The target was the bacterial protein Pathogenicity locus.

Target sequence: MKTPKLDLEDSEKYLLKKAGITLPEITSYAPDELCIILKTTEQRAREINALVNFQNIPSIGPKFARDLIALGYYSLNQLKDKNGAELFDAHQQFIGTKTDPCVEDQFRLVVYYANNPGSNKQWWDFTSERKAYRGGSS

Starting minibinder sequence: MLSEEIRRRLRRMLSNQAGNLDDEEFNEAIDEALEEFGVSDADLEDEDVYERLVILLYKAAAEVGDLDDKEEFKEAIERALEALLR

The two are predicted to dock like this:
């Protein structure tokens, strides 16, 4: 897995280094622990925790992780009972425009992963399901 | 033409593969590779072609690792284009 992409402030980078915490290891710390370690707000700690955890999902990057946060999702547990197509529709309504249909496949993946932790599925494993749902199957 | 729209879509889908490349470096790598292989923006307007390219790019980038360099990113694009045109 690639090192997660975060928008850490210089002070936050310094505090992680001083604590001996690598970026992938951030997943081992709850938001309230991160708040203390990084000397930051609870909201900032929640965002950092969510960014790292979502980027652990195969084929999921920082842009999509931030899209999840923008919709109010900070954990896999919040995604377990959701529907990927509905999340994609909500995302497009939130940003006010249509976007790449392959983004729906990323929403379908993270819902699947929330219910199947440790899965090796990639977002493109959900393309056929999306096309069938949207009326594109044969 | 929809070339700017296709570039925006590619950047969105490849955000974790582009690493720390700025928009200019990203666009230059895409343009150089497409020109080298004779792939027009019009070819990518076909959604099936576009989707195959994006998938191939993710696979090629995963084999390389961290793509923080324009030339490394361009090489990943070139491998994906070779596979697409096969």
């Amino acid at each position: 897995m690639k090192t997660p992409k975060l928008d850490l402030e210089d002070s936050e980078k310094y505090l992680l280094k001083k604590a001996g915490i690598t970026l992938p290891e951030i997943t081992s710390y709850a938001p309230d622990e991160l708040c203390i370690i990084l000397k930051t707000t609870e909201q900032r700690a929640r965002e950092i925790n969510a960014l790292v955890n979502f980027q652990n999902i195969p084929s999921i990057g920082p842009k999509f992780a931030r899209d999840l946060i923008a919709l109010g999702y900070y954990s896999l547990n919040q995604l377990k009972d959701k529907n990927g197509a509905e999340l994609f529709d909500a995302h497009q309504q939130f940003i006010g425009t249509k976007t790449d249909p392959c983004v729906e496949d990323q929403f379908r993946l993270v819902v699947y992963y929330a219910n199947n932790p440790g899965s090796n599925k990639q977002w493109w494993d959900f393309t056929s399901e999306r096309k069938a749902y949207r009326g594109g199957s044969s | 033409m929809l070339s700017e729209e296709i570039r925006r879509r590619l950047r969105r889908m490849l955000s974790n593969q582009a690493g720390n490349l700025d928009d200019e470096e990203f666009n230059e790598a895409i343009d150089e590779a497409l020109e080298e292989f004779g792939v027009s923006d019009a070819d990518l307007e076909d959604e099936d072609v576009y989707e195959r390219l994006v998938i191939l790019l993710y696979k090629a980038a995963a084999e390389v690792g961290d793509l923080d360099d324009k030339e490394e990113f361009k090489e990943a694009i070139e491998r994906a284009l070779e596979a697409l045109l096969r």

All structures and effects on binding were computed predictions rather than measurements.

## Variant 1

With p.Arg9Asn/p.Arg12Lys/p.Tyr50Phe, predicted affinity fell sharply from that of the starting binder, which remained the working design. Binder Arg9 and Arg12, on helix 1, had formed salt bridges with target Asp100 and Asp67, respectively, and Tyr50, on helix 4, had hydrogen-bonded to Asp100. The variant could not be placed reliably, possibly because these acidic residues lost suitable partners.

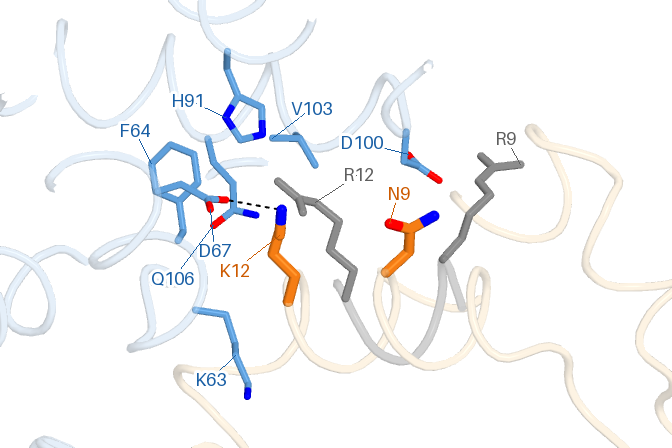
Mutations p.Arg9Asn/p.Arg12Lys near target Asp67 and Asp100, with old side chains gray, new ones orange and target residues blue. In every panel, a dashed line is a polar contact in that particular model; some don't hold up in repeat predictions, and the text doesn't count them.

## Variant 2

The combination p.Gln17Phe/p.Glu51Ala/p.Ile55Leu scored far below the working design. Binder Gln17 had lacked stable contacts, whereas Glu51 had paired with target Arg130 and Lys131, and Ile55 had rested against target Trp123 and Trp124. Disrupting these helix 4 contacts was a plausible cause, but no dependable complex emerged.

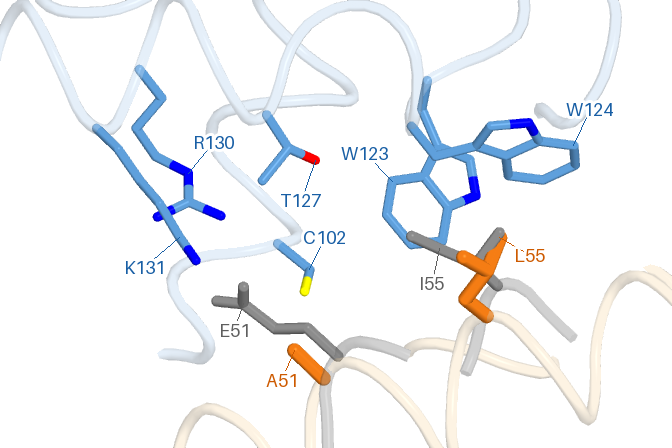
Mutations p.Glu51Ala/p.Ile55Leu with target Trp123, Trp124, Arg130 and Lys131.

## Variant 3

Mutation p.Leu57Phe greatly increased predicted affinity and was carried forward. Neither side chain at this helix 4 position consistently touched the target. Elsewhere, binder Asn16 gained hydrogen bonds to the backbone of target Lys63 and Phe64, while Glu51 lost contact with target Cys102. The larger ring may have acted indirectly, by adjusting the binder's internal packing.

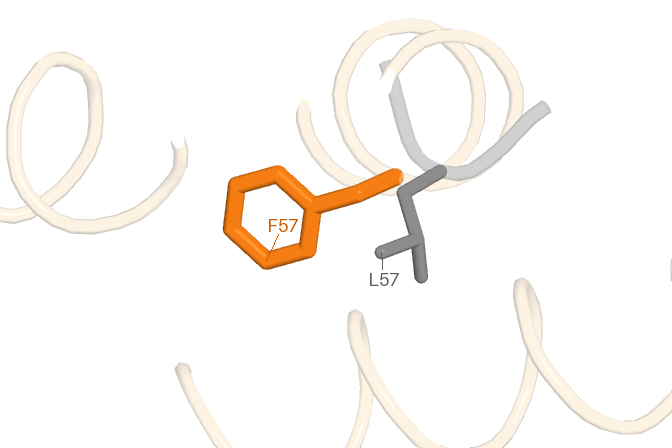
Mutation p.Leu57Phe, with no target residue close enough to draw.

## Variant 4

Predicted affinity was essentially unchanged by p.Tyr58Trp, and tyrosine was retained. Both rings, on helix 4, lay against target Ser59, Trp123 and Trp124. An added contact between binder Ile55 and Trp123 brought no evident benefit.

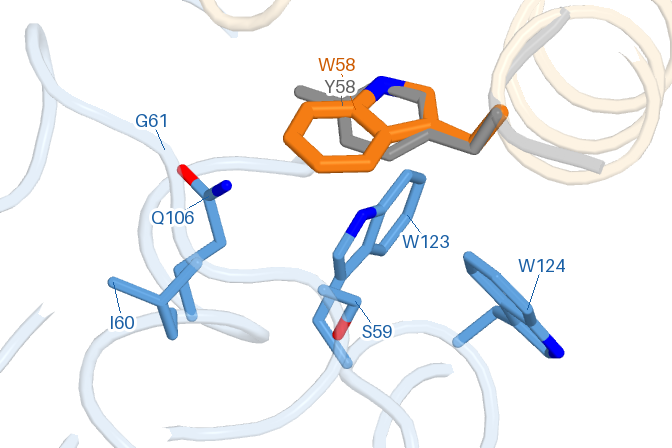
Mutation p.Tyr58Trp beside target Ser59, Trp123 and Trp124.

## Variant 5

The p.Asn16Tyr variant was predicted to bind more weakly. On helix 1, tyrosine reached target Asp67 and Gln106 but gave up asparagine's hydrogen bonds to the target backbone. Binder Arg12 also lost its salt bridge to Asp67, suggesting that the bulky ring disturbed its neighbor.

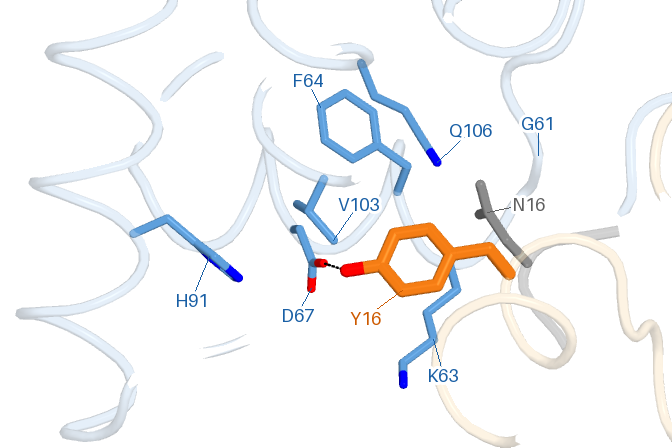
Mutation p.Asn16Tyr among target Lys63, Phe64, Asp67 and Gln106.

## Variant 6

Together, p.Ser15Phe/p.Tyr58Thr decreased predicted affinity. Binder position 15 only grazed target Lys63 with either residue. Threonine at 58 kept contact with target Ser59 and Trp124 but no longer reached Trp123, so the missing aromatic surface may have been responsible.

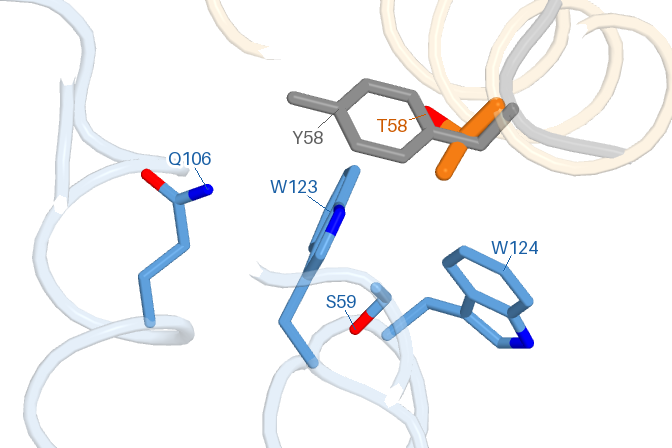
Mutation p.Tyr58Thr with target Ser59, Trp123 and Trp124.

## Variant 7

The pair p.Arg12Tyr/p.Asn27Asp scored above the working design and replaced it. Binder Tyr12 exchanged a salt bridge with target Asp67 for a hydrogen bond and settled against target Lys63, Asp67 and Val103. Binder Asn16 gained a hydrogen bond to target Gln106. Position 27, on helix 2, made no lasting contact, leaving tyrosine's broader packing the likelier, though unisolated, cause.

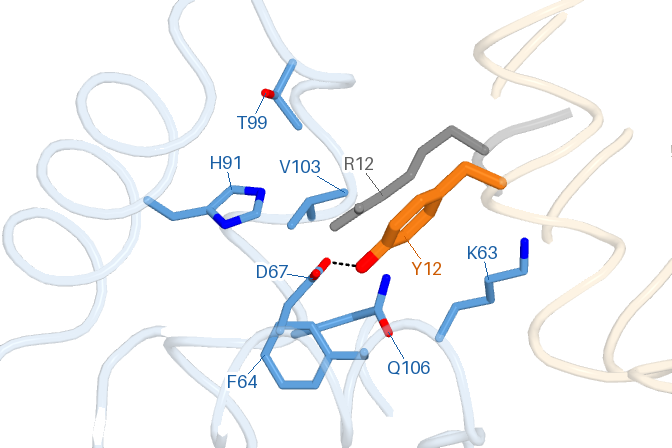
Mutation p.Arg12Tyr near target Lys63, Asp67 and Val103.

## Variant 8

Introducing p.Tyr12Met/p.Asn16Lys was expected to hurt binding. Binder Met12 left target Lys63 and Asp67 for Thr99 and Asp100. Binder Lys16 formed a salt bridge with Asp67 but lost asparagine's hydrogen bonds to target Lys63, Phe64 and Gln106. New hydrogen bonds elsewhere apparently did not compensate.

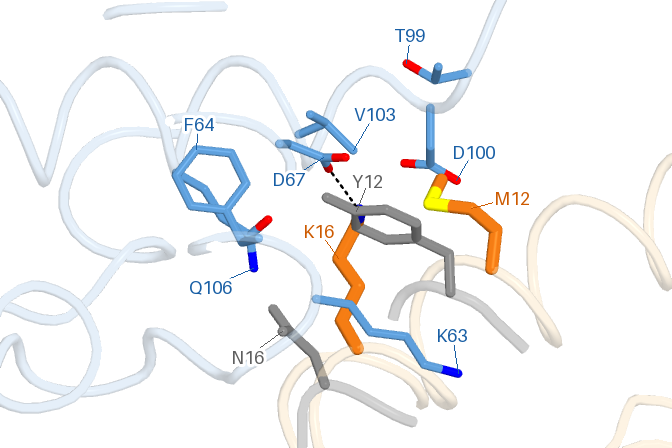
Mutations p.Tyr12Met/p.Asn16Lys with target Lys63, Asp67, Thr99 and Asp100.

## Variant 9

With p.Asn16Ser/p.Gly19Ala, predicted affinity fell. Serine, probably too short to reproduce asparagine's hydrogen bonds, merely brushed target Gly61, Pro62 and Lys63. Ala19, in a binder loop, made fuller contact with target Lys5 than glycine had.

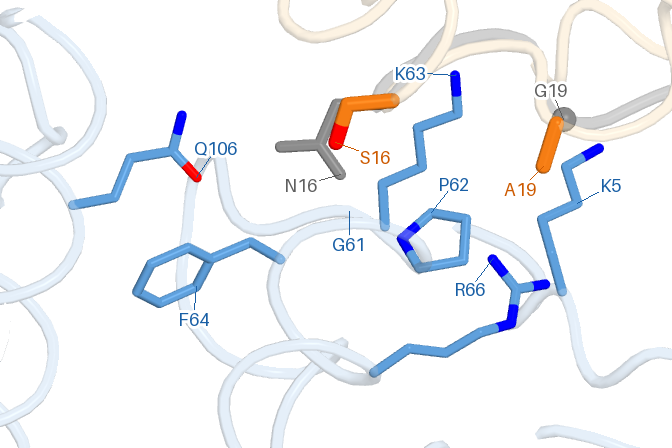
Mutations p.Asn16Ser/p.Gly19Ala near target Lys5, Gly61, Pro62 and Lys63.

## Variant 10

Mutation p.Tyr12His scored below the working design. Histidine still touched target Val103 but lost the packing against target Lys63 and Asp67 and the hydrogen bond to Asp67, consistent with its shorter reach.

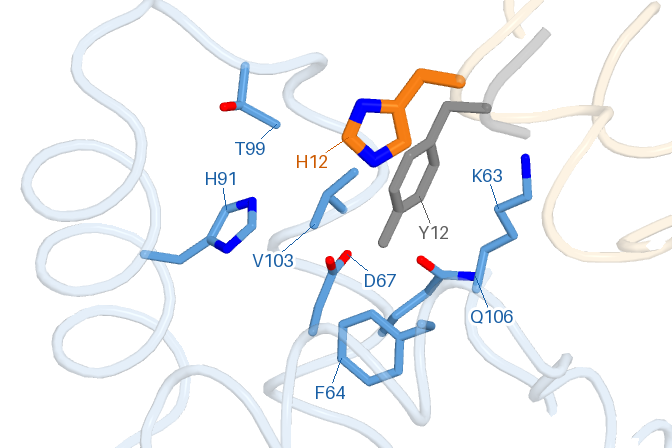
Mutation p.Tyr12His beside target Lys63, Asp67 and Val103.

## Variant 11

The p.Ile55Val variant scored about level with the working design and was not adopted. Valine preserved the contacts with target Trp123 and Trp124, suggesting that either beta-branched hydrophobic residue suited this surface.

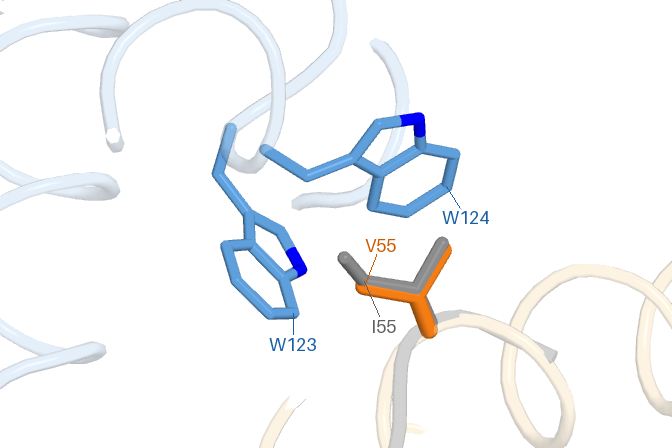
Mutation p.Ile55Val with target Trp123 and Trp124.

## Variant 12

Combining p.Phe26Ala/p.Val54Ile/p.Asp69Thr decreased predicted affinity. Binder positions 26 (helix 2) and 69 (a loop) had no persistent target contacts, and position 54 still met target Trp123. However, binder Ile55 lost Trp123, and Tyr12 lost its packing against target Asp67. Crowding by Ile54 or loosening of the fold by Ala26 could have contributed.

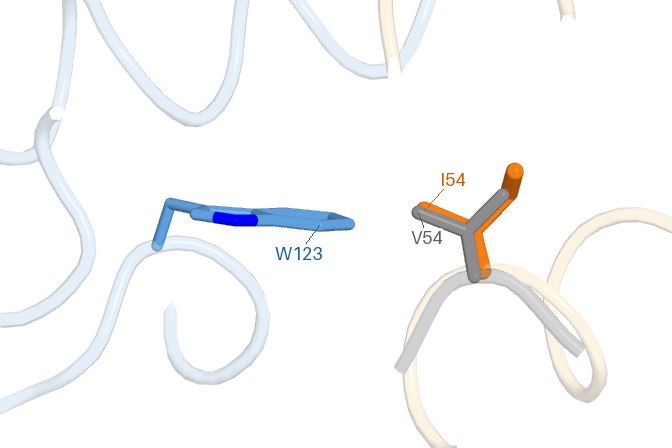
Mutation p.Val54Ile beside target Trp123.

## Variant 13

The p.Asn16Leu/p.Glu51Tyr/p.Asp69Thr variant was predicted to bind more tightly and became the working design. Binder Tyr51 traded glutamate's salt bridges for packing against target Cys102, Trp123 and Thr127, plus hydrogen bonds to Thr127 and the Trp124 backbone. Binder Leu16 lacked asparagine's polar side chain but lay against target Lys63, with a hydrogen bond between their backbones. Binder Tyr12 shifted from target Lys63 and Asp67 toward Thr99, and position 69 still had no stable contact. Tyr51 offered the most plausible explanation, although no variant isolated it.

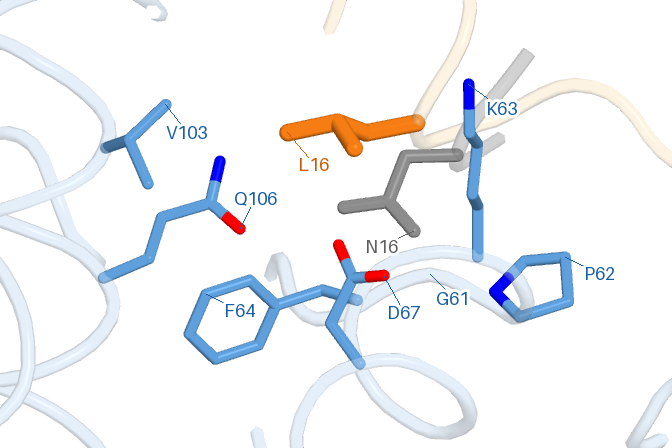
Mutation p.Asn16Leu near target Gly61, Lys63 and Phe64.

## Variant 14

After p.Ile55Phe, predicted affinity fell steeply. Phenylalanine retained target Trp124 but lost Trp123, as did binder Met13 and Tyr51. The ring was probably too bulky for this site and disturbed the surrounding packing.

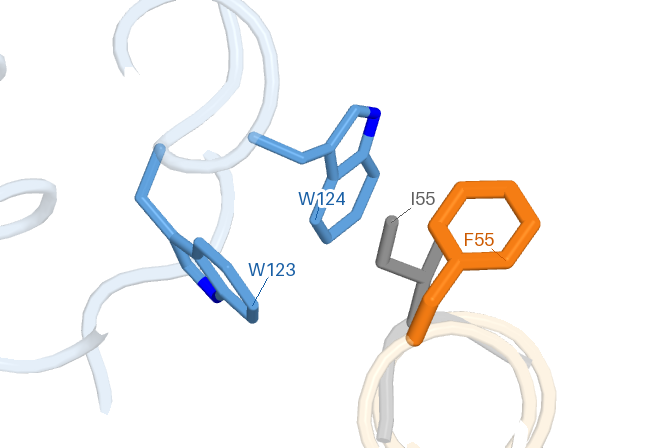
Mutation p.Ile55Phe with target Trp123 and Trp124.

## Variant 15

Mutation p.Lys59Phe left predicted affinity about the same and was not kept. Both side chains, on helix 4, leaned on target Trp124, so lysine's aliphatic stem appeared to serve as well as a ring.

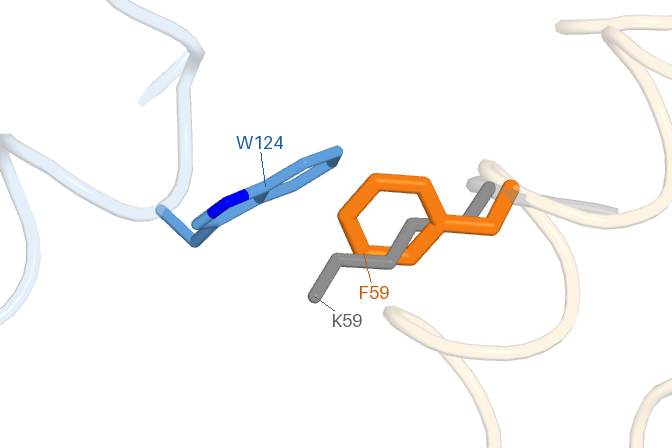
Mutation p.Lys59Phe beside target Trp124.

## Variant 16

The pair p.Gly19Trp/p.Tyr58Leu was expected to hurt binding severely. Binder Tyr58 had hydrogen-bonded to target Gln106 and packed against Trp123 and Trp124, while binder Gly19 had no regular partner. Losing the ring or adding bulk to the loop might have been responsible, but the modelled complex was too uncertain to interpret.

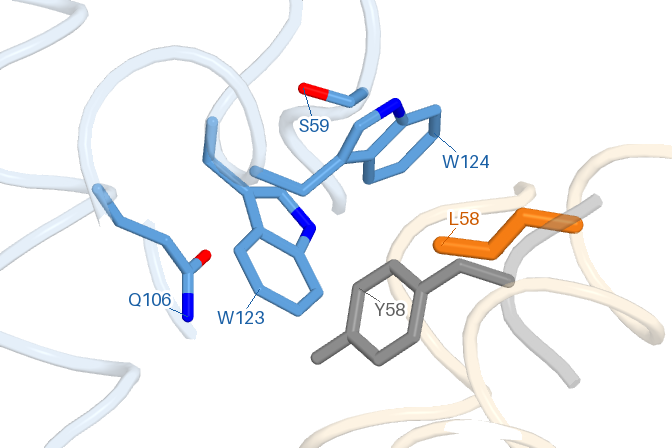
Mutation p.Tyr58Leu near target Gln106, Trp123 and Trp124.

## Variant 17

The p.Arg8Tyr/p.Tyr58Trp variant scored far below the working design. On helix 1, Tyr8 lost arginine's hydrogen bonds to the backbone of target Lys98 and Thr99. Binder Trp58 kept both target tryptophans but hydrogen-bonded to the backbone of target Ser59 instead of to Gln106. Because p.Tyr58Trp alone had been neutral, losing Arg8 seemed the likelier cause, although the working design had since changed.

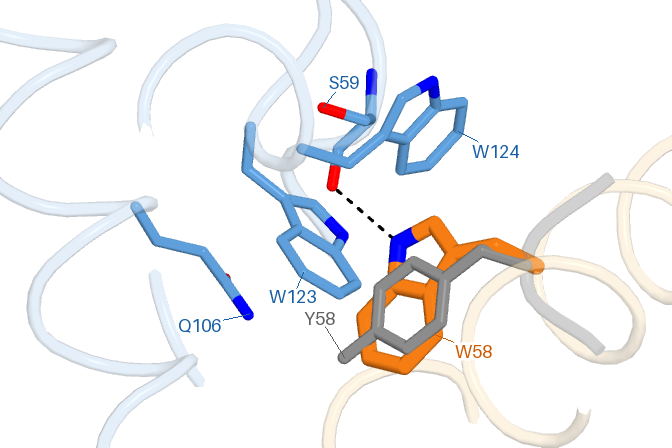
Mutation p.Tyr58Trp with target Ser59, Gln106, Trp123 and Trp124.

## Final design and target preferences

The best design was variant 13, which carried p.Arg12Tyr/p.Asn16Leu/p.Asn27Asp/p.Glu51Tyr/p.Leu57Phe/p.Asp69Thr. It scored far above the starting binder and had a confidently predicted interface.

Final sequence: MLSEEIRRRLRYMLSLQAGNLDDEEFDEAIDEALEEFGVSDADLEDEDVYYRLVILFYKAAAEVGDLDTKEEFKEAIERALEALLR

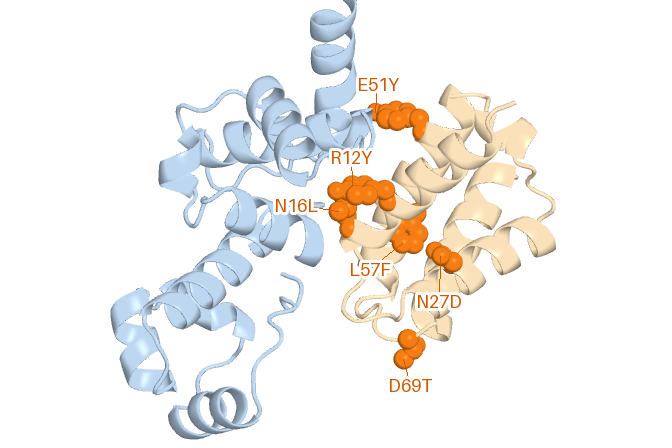
The final complex, with the target pale blue, the binder pale orange and side chains differing from the start as orange spheres.

The predictions favored a closely fitted hydrophobic face on binder helix 4 against target Trp123 and Trp124. It comprised Tyr51, Val54, isoleucine or valine at 55, an aromatic residue at 58, and lysine or phenylalanine at 59. Binder Phe57 gave a large predicted gain without stable target contact.

On binder helix 1, Tyr12 packed against target Thr99 and Val103, and Met13 against target Asp100, Cys102 and Trp123. Position 16, beside target Lys63, accommodated hydrogen-bonding asparagine or, alongside Tyr51, leucine. Polar contacts completed the interface: binder Arg9 and Tyr50 engaged target Asp100, binder Arg8 and Gln17 hydrogen-bonded to target loop backbones, and binder Glu5 and Asp68 paired with target Lys98 and Lys5.

The predictions disfavored phenylalanine at binder position 55, tyrosine at 16 and histidine at 12. Less certainly, because the mutations came in combinations, they also disfavored non-aromatic residues at 58 and removal of Arg8 or the polar partners of target Asp100.